Designing a minibinder against a BolA family regulator

A tyrosine on a helical face is the landmark of this site on a BolA family transcriptional regulator from Gammaproteobacteria. An arginine, an isoleucine and a lysine lie along the same face, with a histidine-bearing loop and a short strand nearby. Every structure and binding effect described here is computed, and none is measured.

Target sequence: MDPQQIEAILNDNLPLSFVKADGDGSHFQVIAVGDCFDGVSRIKKQKMIYGPLQEHISSGALHALTIKTFTEAQWQKDKKLMFPDLG

The starting binder, a helical protein of 92 residues: MSKFERILEELKKLVKEAIEFTKEHLPNMPTKDLRKEIKEAVKKIKTPKQMVKAMILLLILIDVSIMALPESEQGRLKKIKKRVMELAAENA

A model of the two together, with the target as the first chain:
Amino acid sequence: MDPQQIEAILNDNLPLSFVKADGDGSHFQVIAVGDCFDGVSRIKKQKMIYGPLQEHISSGALHALTIKTFTEAQWQKDKKLMFPDLG
Amino acid sequence: MSKFERILEELKKLVKEAIEFTKEHLPNMPTKDLRKEIKEAVKKIKTPKQMVKAMILLLILIDVSIMALPESEQGRLKKIKKRVMELAAENA
């Protein structure tokens, strides 16, 4: 599967303001941004991302997955340092 | 032994290893309910979908544990994570 498929799945299932997936077809890193993560435990945030992707893990389409979640406030602090050309 | 039964047996070993590691190295991290959920999910496994559900719960425990550990202590959990993902692909 490709990064755009992961992004579409997450956008369809979570009220995100931003999502970016990057990977090589089987190894993916995901950044998910949204206030749906505000006040939410770390365990629950991981559950929120893994849930919509479960069928793709069970099919073997995802081989490796790294997940980073941000609230909008946290993202505004970090995006200029990590992604300066998203401007 | 079937492929399903072999994968289940290996998953049980990985669950035990990850839970013991987390309890030993992160005794103050609030994972008790998640560890209980993992154990209950493993007991209920009868289908490949249930297997993946248990694997995902284990992956969540591993991810939050890695986030709580200094990099020098993450290696064992990273190896377990890699093996869980390999088993998920074999289970497909």
């Amino acid at each position: 599967m490709d990064p755009q498929q992961i992004e579409a799945i997450l956008n369809d299932n979570l009220p995100l303001s931003f999502v970016k997936a990057d990977g090589d077809g089987s190894h993916f890193q995901v950044i998910a941004v949204g206030d749906c993560f505000d006040g939410v435990s770390r365990i629950k945030k991981q559950k929120m991302i893994y849930g919509p992707l479960q069928e793709h893990i069970s099919s073997g389409a995802l081989h490796a997955l790294t997940i980073k979640t941000f609230t909008e406030a946290q993202w505004q602090k970090d995006k200029k340092l990590m992604f300066p050309d998203l401007g | 032994m079937s492929k399903f039964e072999r994968i289940l047996e290996e998953l049980k070993k990985l669950v035990k290893e990850a839970i013991e590691f987390t309890k030993e190295h992160l005794p103050n991290m609030p994972t008790k309910d998640l560890r209980k959920e993992i154990k209950e999910a493993v007991k209920k496994i009868k289908t490949p979908k249930q297997m993946v559900k248990a694997m995902i719960l284990l992956l969540i425990l591993i991810d939050v544990s890695i986030m709580a550990l200094p990099e020098s202590e993450q290696g064992r959990l990273k190896k377990i994570k890699k093996r869980v993902m390999e088993l998920a692909a074999e289970n497909a």

Each candidate is built on the current lead, initially this starting design, and compared with it. Substitutions are always in the binder.

1. The first candidate is P30->I + E37->M. Binder P30, in a loop, grazes target I43, while E37 on helix 2 forms a salt bridge with target K47. Modeling suggests that the binder loses much of its affinity, and no reliable complex emerges. Methionine cannot pair with a lysine's charge, and removing proline may loosen the loop; either could be responsible.

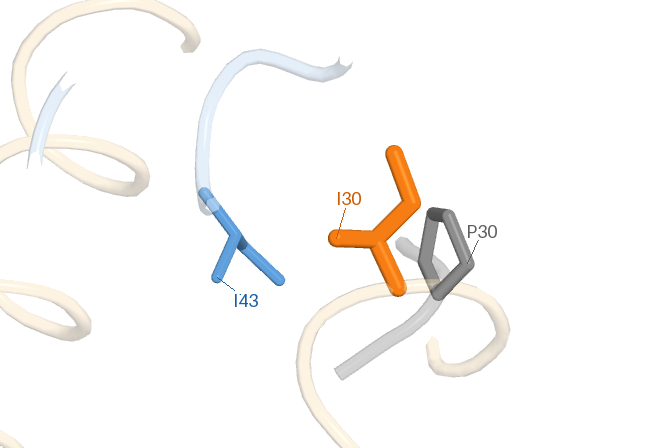
P30->I beside target I43, with the old side chain gray, the new one orange and target residues blue, as in all the close-ups. The close-ups each come from a single predicted structure, whose polar contacts are dashed; a bond that most other predictions lack is treated as absent in the text.

2. In L34->V + E86->A, the helix 2 leucine rests against target I43, and the helix 4 glutamate has no lasting contact with the target. My read of the prediction is probably no real difference in affinity. V34 still meets I43 and A86 stays clear of the target, so a smaller hydrophobe seems adequate at 34. The current lead is kept.

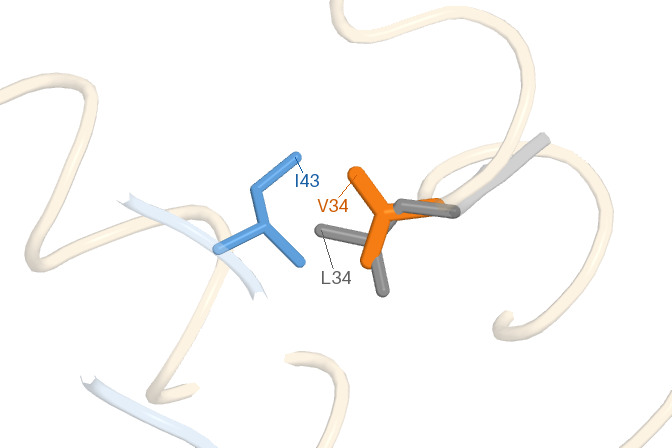
L34->V beside target I43.

3. V64->K + K81->L changes a helix 3 valine lying against target R42 and I43, and a helix 4 lysine that hydrogen-bonds to the backbone of target L65. The computed annotation is strongly affinity-reducing, with no trustworthy placement of the binder. A lysine next to R42 invites charge repulsion, and a leucine side chain cannot make the hydrogen bond, so both are suspect.

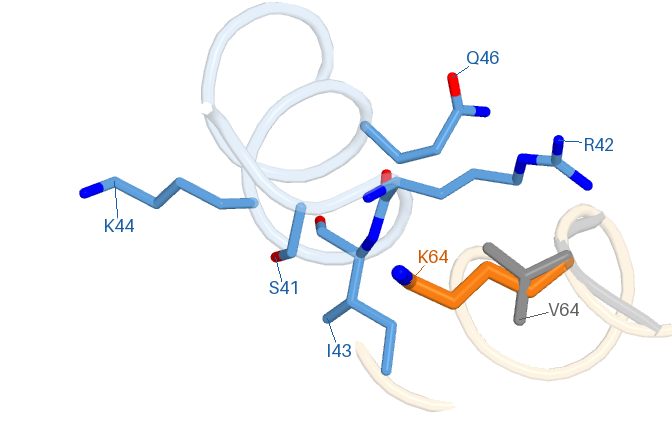
V64->K, superposed on the earlier design's pose, with target S41, R42, I43, K44 and Q46.

4. Next is I60->Y + A92->Y. Binder I60, on helix 3, nestles among target I43, Q46, K47 and Y50; the terminal A92 touches target S59. With these tyrosines, the binder likely ranks far below the current lead in predicted affinity. Its docking becomes uncertain. I suspect the enclosed space at 60 cannot take a ring, although the second tyrosine may contribute.

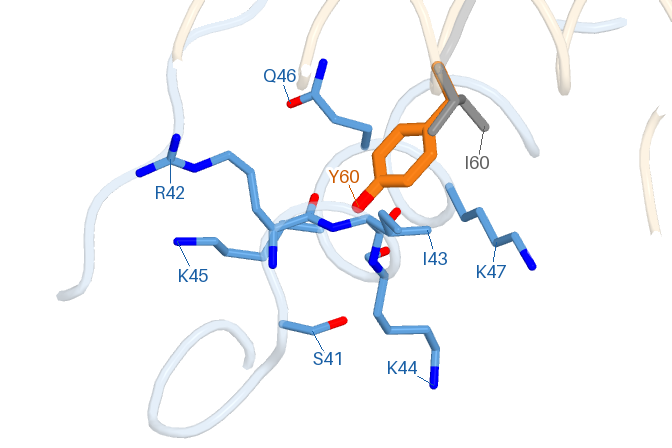
I60->Y, overlaid on the earlier pose, with target S41 through K47.

5. L59->N + M85->I replaces a helix 3 leucine leaning on target Y50 and a helix 4 methionine lying across target L62, H63 and A64. Modeling suggests a large loss of affinity and yields no dependable binding mode. Asparagine is a poor nonpolar partner for the tyrosine ring, and branched isoleucine may lack methionine's reach.

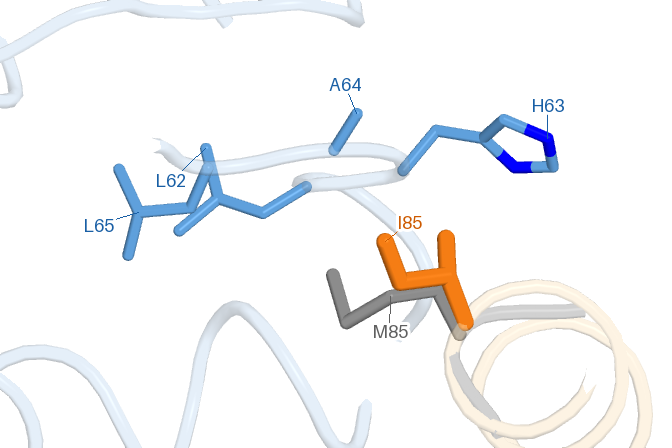
M85->I, overlaid on the earlier pose, with target L62, H63, A64 and L65.

6. In V52->S + E86->L, the helix 3 valine sits against target Q54 and S58, while the glutamate again has no regular partner on the target. My read of the model is probably a loss in affinity. S52 hydrogen-bonds to target S58, and L86 engages nothing across the interface. The new bond may not repay the lost nonpolar contact, though an indirect effect of L86 remains possible.

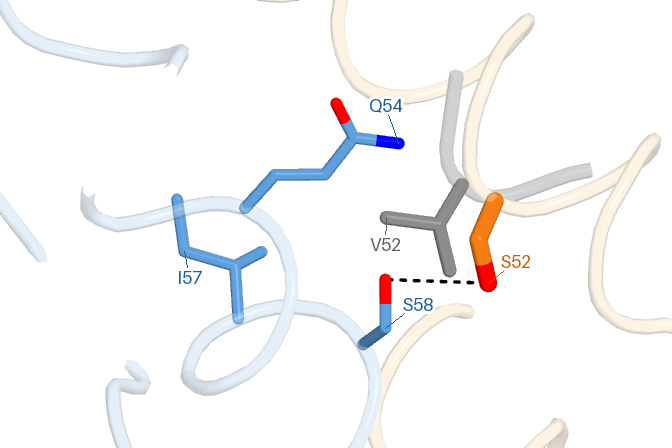
V52->S with target Q54, I57 and S58.

7. L57->K + K81->L alters a helix 3 leucine that only brushes target K47, along with the lysine bonded to the target L65 backbone. The predicted annotation is strongly affinity-reducing. Neither new side chain holds a contact with the target. Both candidates carrying L81 fare badly, which points to the backbone hydrogen bond, but here a new positive charge near target K47 could also hurt.

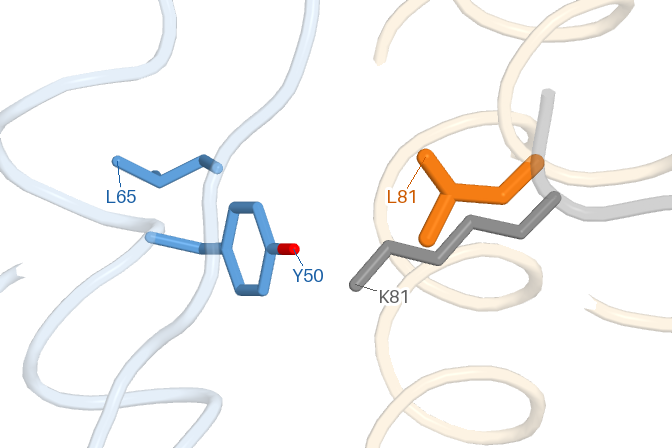
K81->L with target Y50 and L65.

8. K49->N + L59->W involves a helix 3 lysine in slight contact with target Q54, and the leucine on target Y50. The resulting binder likely ranks below the current lead in modeled affinity. N49 hydrogen-bonds to target S58, and W59 reaches target Y50 and I57. However, binder D63 loses its hydrogen bonds to target Q46 and Y50, and binder M85 leaves target H63. The bulky indole plausibly wedges its neighbors away.

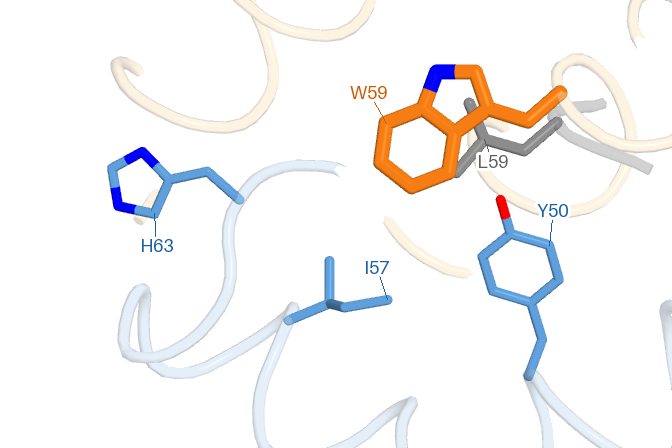
L59->W with target Y50, I57 and H63.

9. L59->P + D63->N changes the same leucine and, a turn along helix 3, the aspartate hydrogen-bonded to target Q46 and Y50. Modeling suggests that affinity falls steeply, leaving no credible complex. Proline probably distorts the helix that carries most of the interface, so this says little about whether asparagine alone would serve at 63.

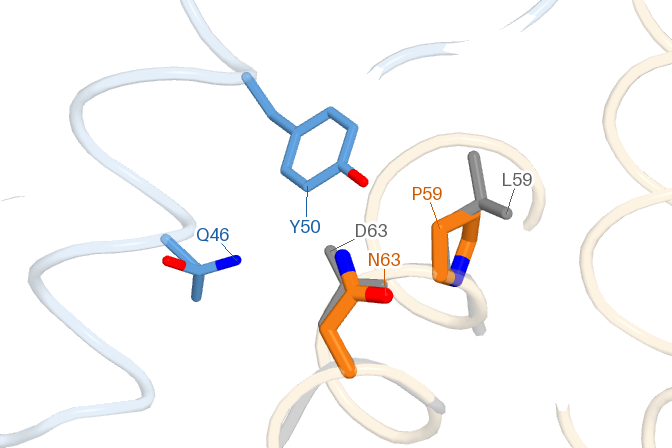
D63->N and L59->P, overlaid on the earlier pose, with target Q46 and Y50.

10. In V52->Q + K53->S, the valine contacts target Q54 and S58, and the neighboring lysine skims Q54. I read the prediction as a probable loss in affinity. Yet Q52 lies against both target residues and hydrogen-bonds to them, including the Q54 backbone. S53 also bonds to Q54, and binder K49 gains a salt bridge with target E55. These contacts do not explain the result, though exposed polar bonds often gain little over bonds to water.

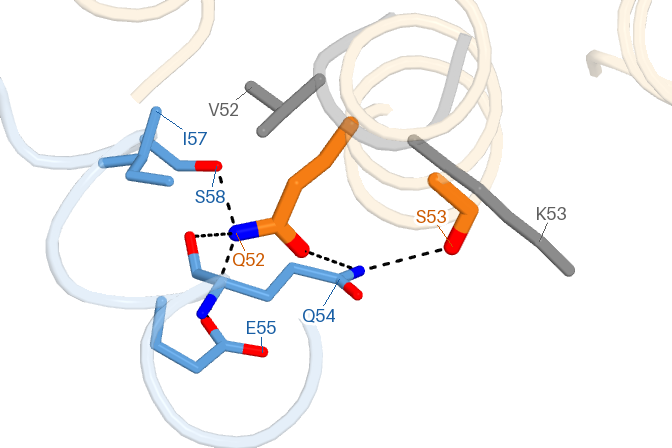
V52->Q and K53->S with target Q54, E55, I57 and S58.

11. K49->E + A89->R changes two marginal contacts: the lysine brushes target Q54, and the helix 4 alanine just reaches target G60 and H63. The computed annotation is affinity-enhancing, and this candidate becomes the current lead. R89 lies along G60 and H63 and hydrogen-bonds to the histidine, while E49 has no persistent target partner. The long arginine seems to bridge a gap to the loop, but the charge reversal at 49 may also help.

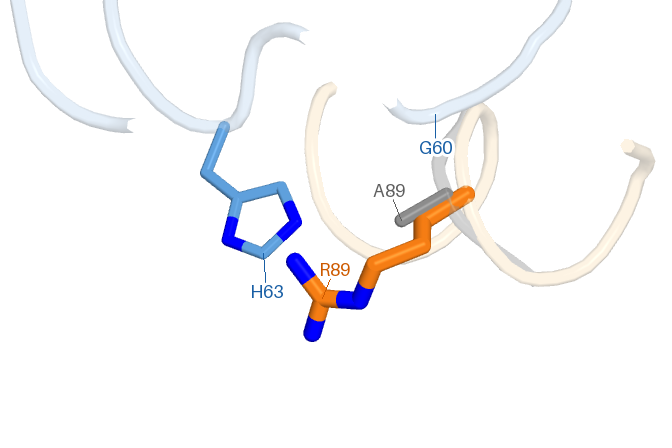
A89->R with target G60 and H63.

12. L57->E + D63->P replaces the leucine at the edge of target K47 and the aspartate that bonds to target Q46 and Y50 while resting against the ring. This binder likely ranks far below the current lead in predicted affinity, and its position on the target is unresolved. Proline cannot make those bonds and probably disrupts helix 3, obscuring any effect of the glutamate.

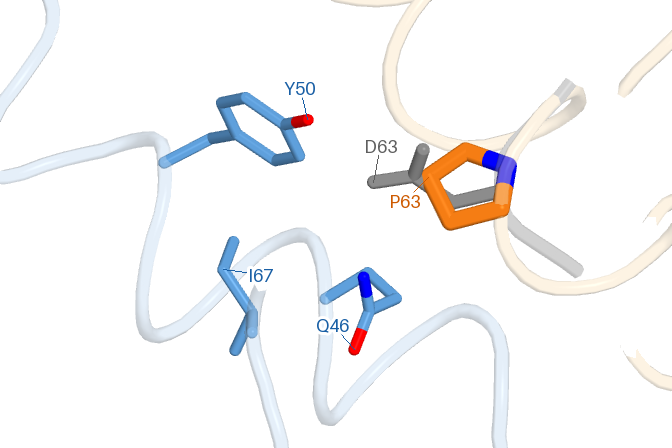
D63->P, overlaid on the earlier pose, with target Q46, Y50 and I67.

13. K53->Y + L59->K takes the lysine that skims target Q54 and the leucine against target Y50. Modeling suggests that the binder loses a great deal of affinity, with no convincing docked arrangement. A charge at 59 would be costly to shield from water against the ring, although the tyrosine at 53 could also crowd the interface.

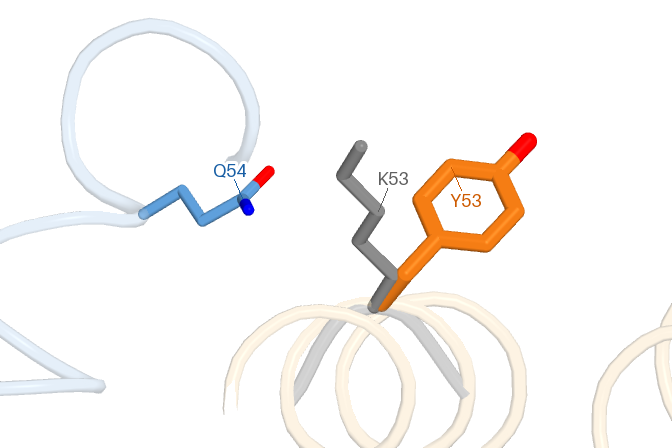
K53->Y, overlaid on the earlier pose, with target Q54.

14. In L34->T + M85->Q, the leucine meets target I43, and the methionine, in the current lead, rests on target H63. My read of the calculation is probably a large loss in affinity; the binder finds no well-defined seat. Both substitutions make a nonpolar contact more polar. Threonine is about the size of the valine tolerated at 34, so polarity at one or both positions is the likelier cause.

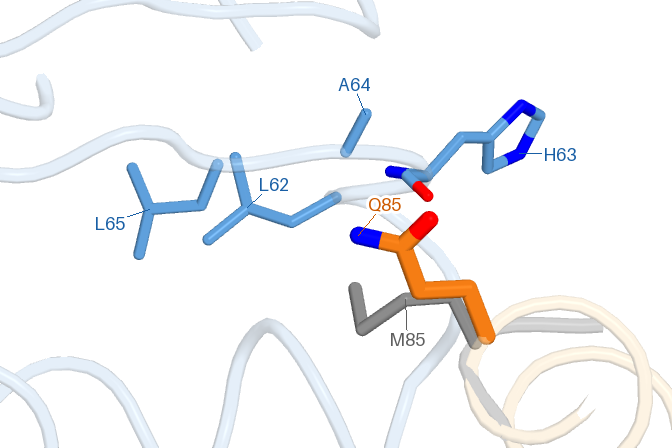
M85->Q, overlaid on the earlier pose, with target L62, H63, A64 and L65.

15. K53->Y + I60->Q pairs the lysine near target Q54 with the isoleucine surrounded by target I43, Q46, K47 and Y50. The predicted annotation is strongly affinity-reducing, and the modeled complex is unreliable. Burying an amide at 60 probably costs a central hydrophobic contact. Still, Y53 also appears in candidate 13 and cannot be cleared.

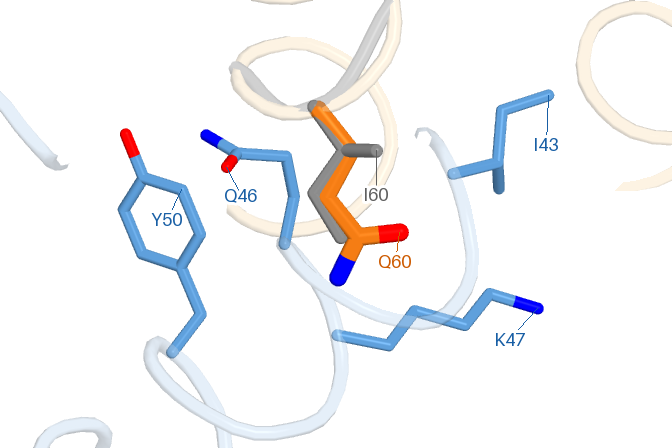
I60->Q, overlaid on the earlier pose, with target I43, Q46, K47 and Y50.

16. A68->D + M85->F changes a helix 3 alanine that grazes target R42 and the methionine on target H63. With this pair, the binder likely ranks above the current lead in predicted affinity, and it takes over as lead. D68 forms a salt bridge with R42, and F85 spreads across target I57, L62, H63, A64 and L65. Charge pairing and a broader nonpolar surface are both plausible gains, and this candidate cannot separate them.

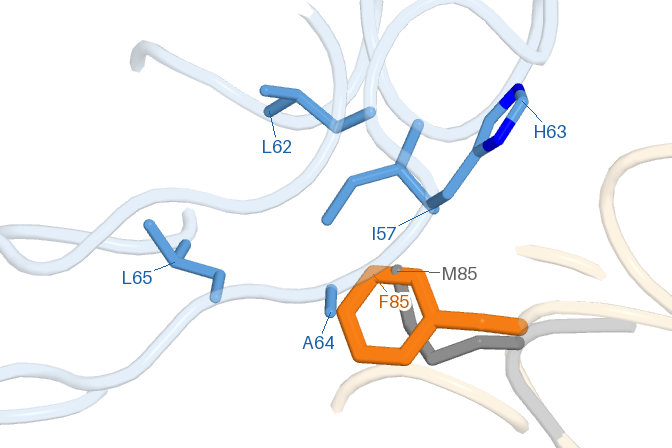
M85->F with target I57, L62, H63, A64 and L65.

17. L59->E + F85->I replaces the leucine on target Y50 and the phenylalanine spanning target I57 and L62 through L65. Modeling suggests a sharp drop in affinity. E59 only grazes target Y50 and H63, and I85 retains just target A64. Binder D63 loses its hold on Y50 and binder R89 leaves target G60, though binder V52 picks up target I57. Thinner hydrophobic contact at both positions probably loosens the surrounding interface.

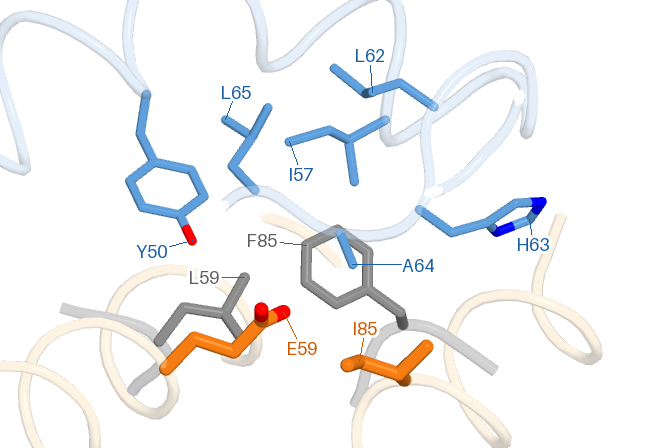
F85->I and L59->E with target Y50, I57, L62, H63, A64 and L65.

18. In D68->N + A92->E, the aspartate is salt-bridged to target R42, and the terminal alanine sits against target S59. My read of the prediction is probably a loss in affinity. N68 hardly reaches R42, and E92 only brushes target S58 and S59. Since asparagine keeps roughly the shape of aspartate, the charge at 68 seems to matter, though the weakened terminal contact may share the blame.

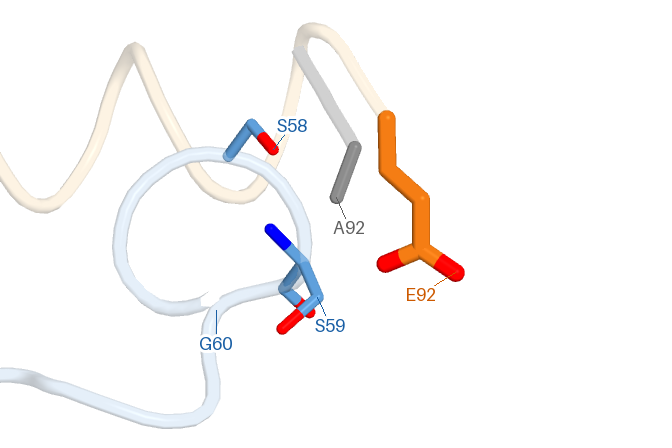
A92->E with target S58, S59 and G60.

The best design overall is candidate 16, carrying K49->E + A89->R + A68->D + M85->F. It is predicted to bind far better than the start, with a confidently modeled interface.

Final sequence: MSKFERILEELKKLVKEAIEFTKEHLPNMPTKDLRKEIKEAVKKIKTPEQMVKAMILLLILIDVSIMDLPESEQGRLKKIKKRVFELARENA

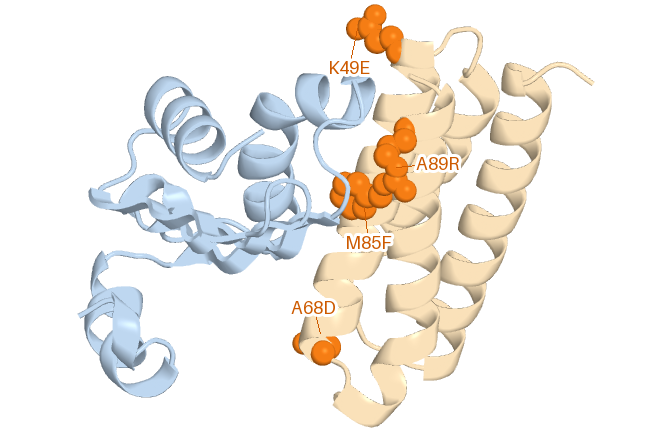
The final complex, with the target pale blue, the binder pale orange and side chains that differ from the start as orange spheres.

What the predictions favor is a hydrophobic center with matched polar groups around it, bearing in mind that every substitution was tested in a pair. On binder helix 3, I56, L59 and I60 cover target Y50 and its neighbors, with V52 and V64 on either side and M67 against target R42 and Q46. Medium-sized nonpolar side chains suit this stretch, and leucine or valine at 34 serves for target I43. On helix 4, the favored combination is phenylalanine at 85 against target I57 and L62 through L65, with arginine at 89 along target G60 and H63.

Around that center, the models favor acidic residues at binder 37 and 68 for target K47 and R42, aspartate at 63 for target Q46 and Y50, and lysine at 81 for the target L65 backbone. Alanine at 92 suits the contact with target S59. They argue against proline in helix 3, polar or oversized side chains at 59 and 60, isoleucine or glutamine at 85, added positive charge facing target R42 or K47, and trading the nonpolar contact at 52 for hydrogen bonds.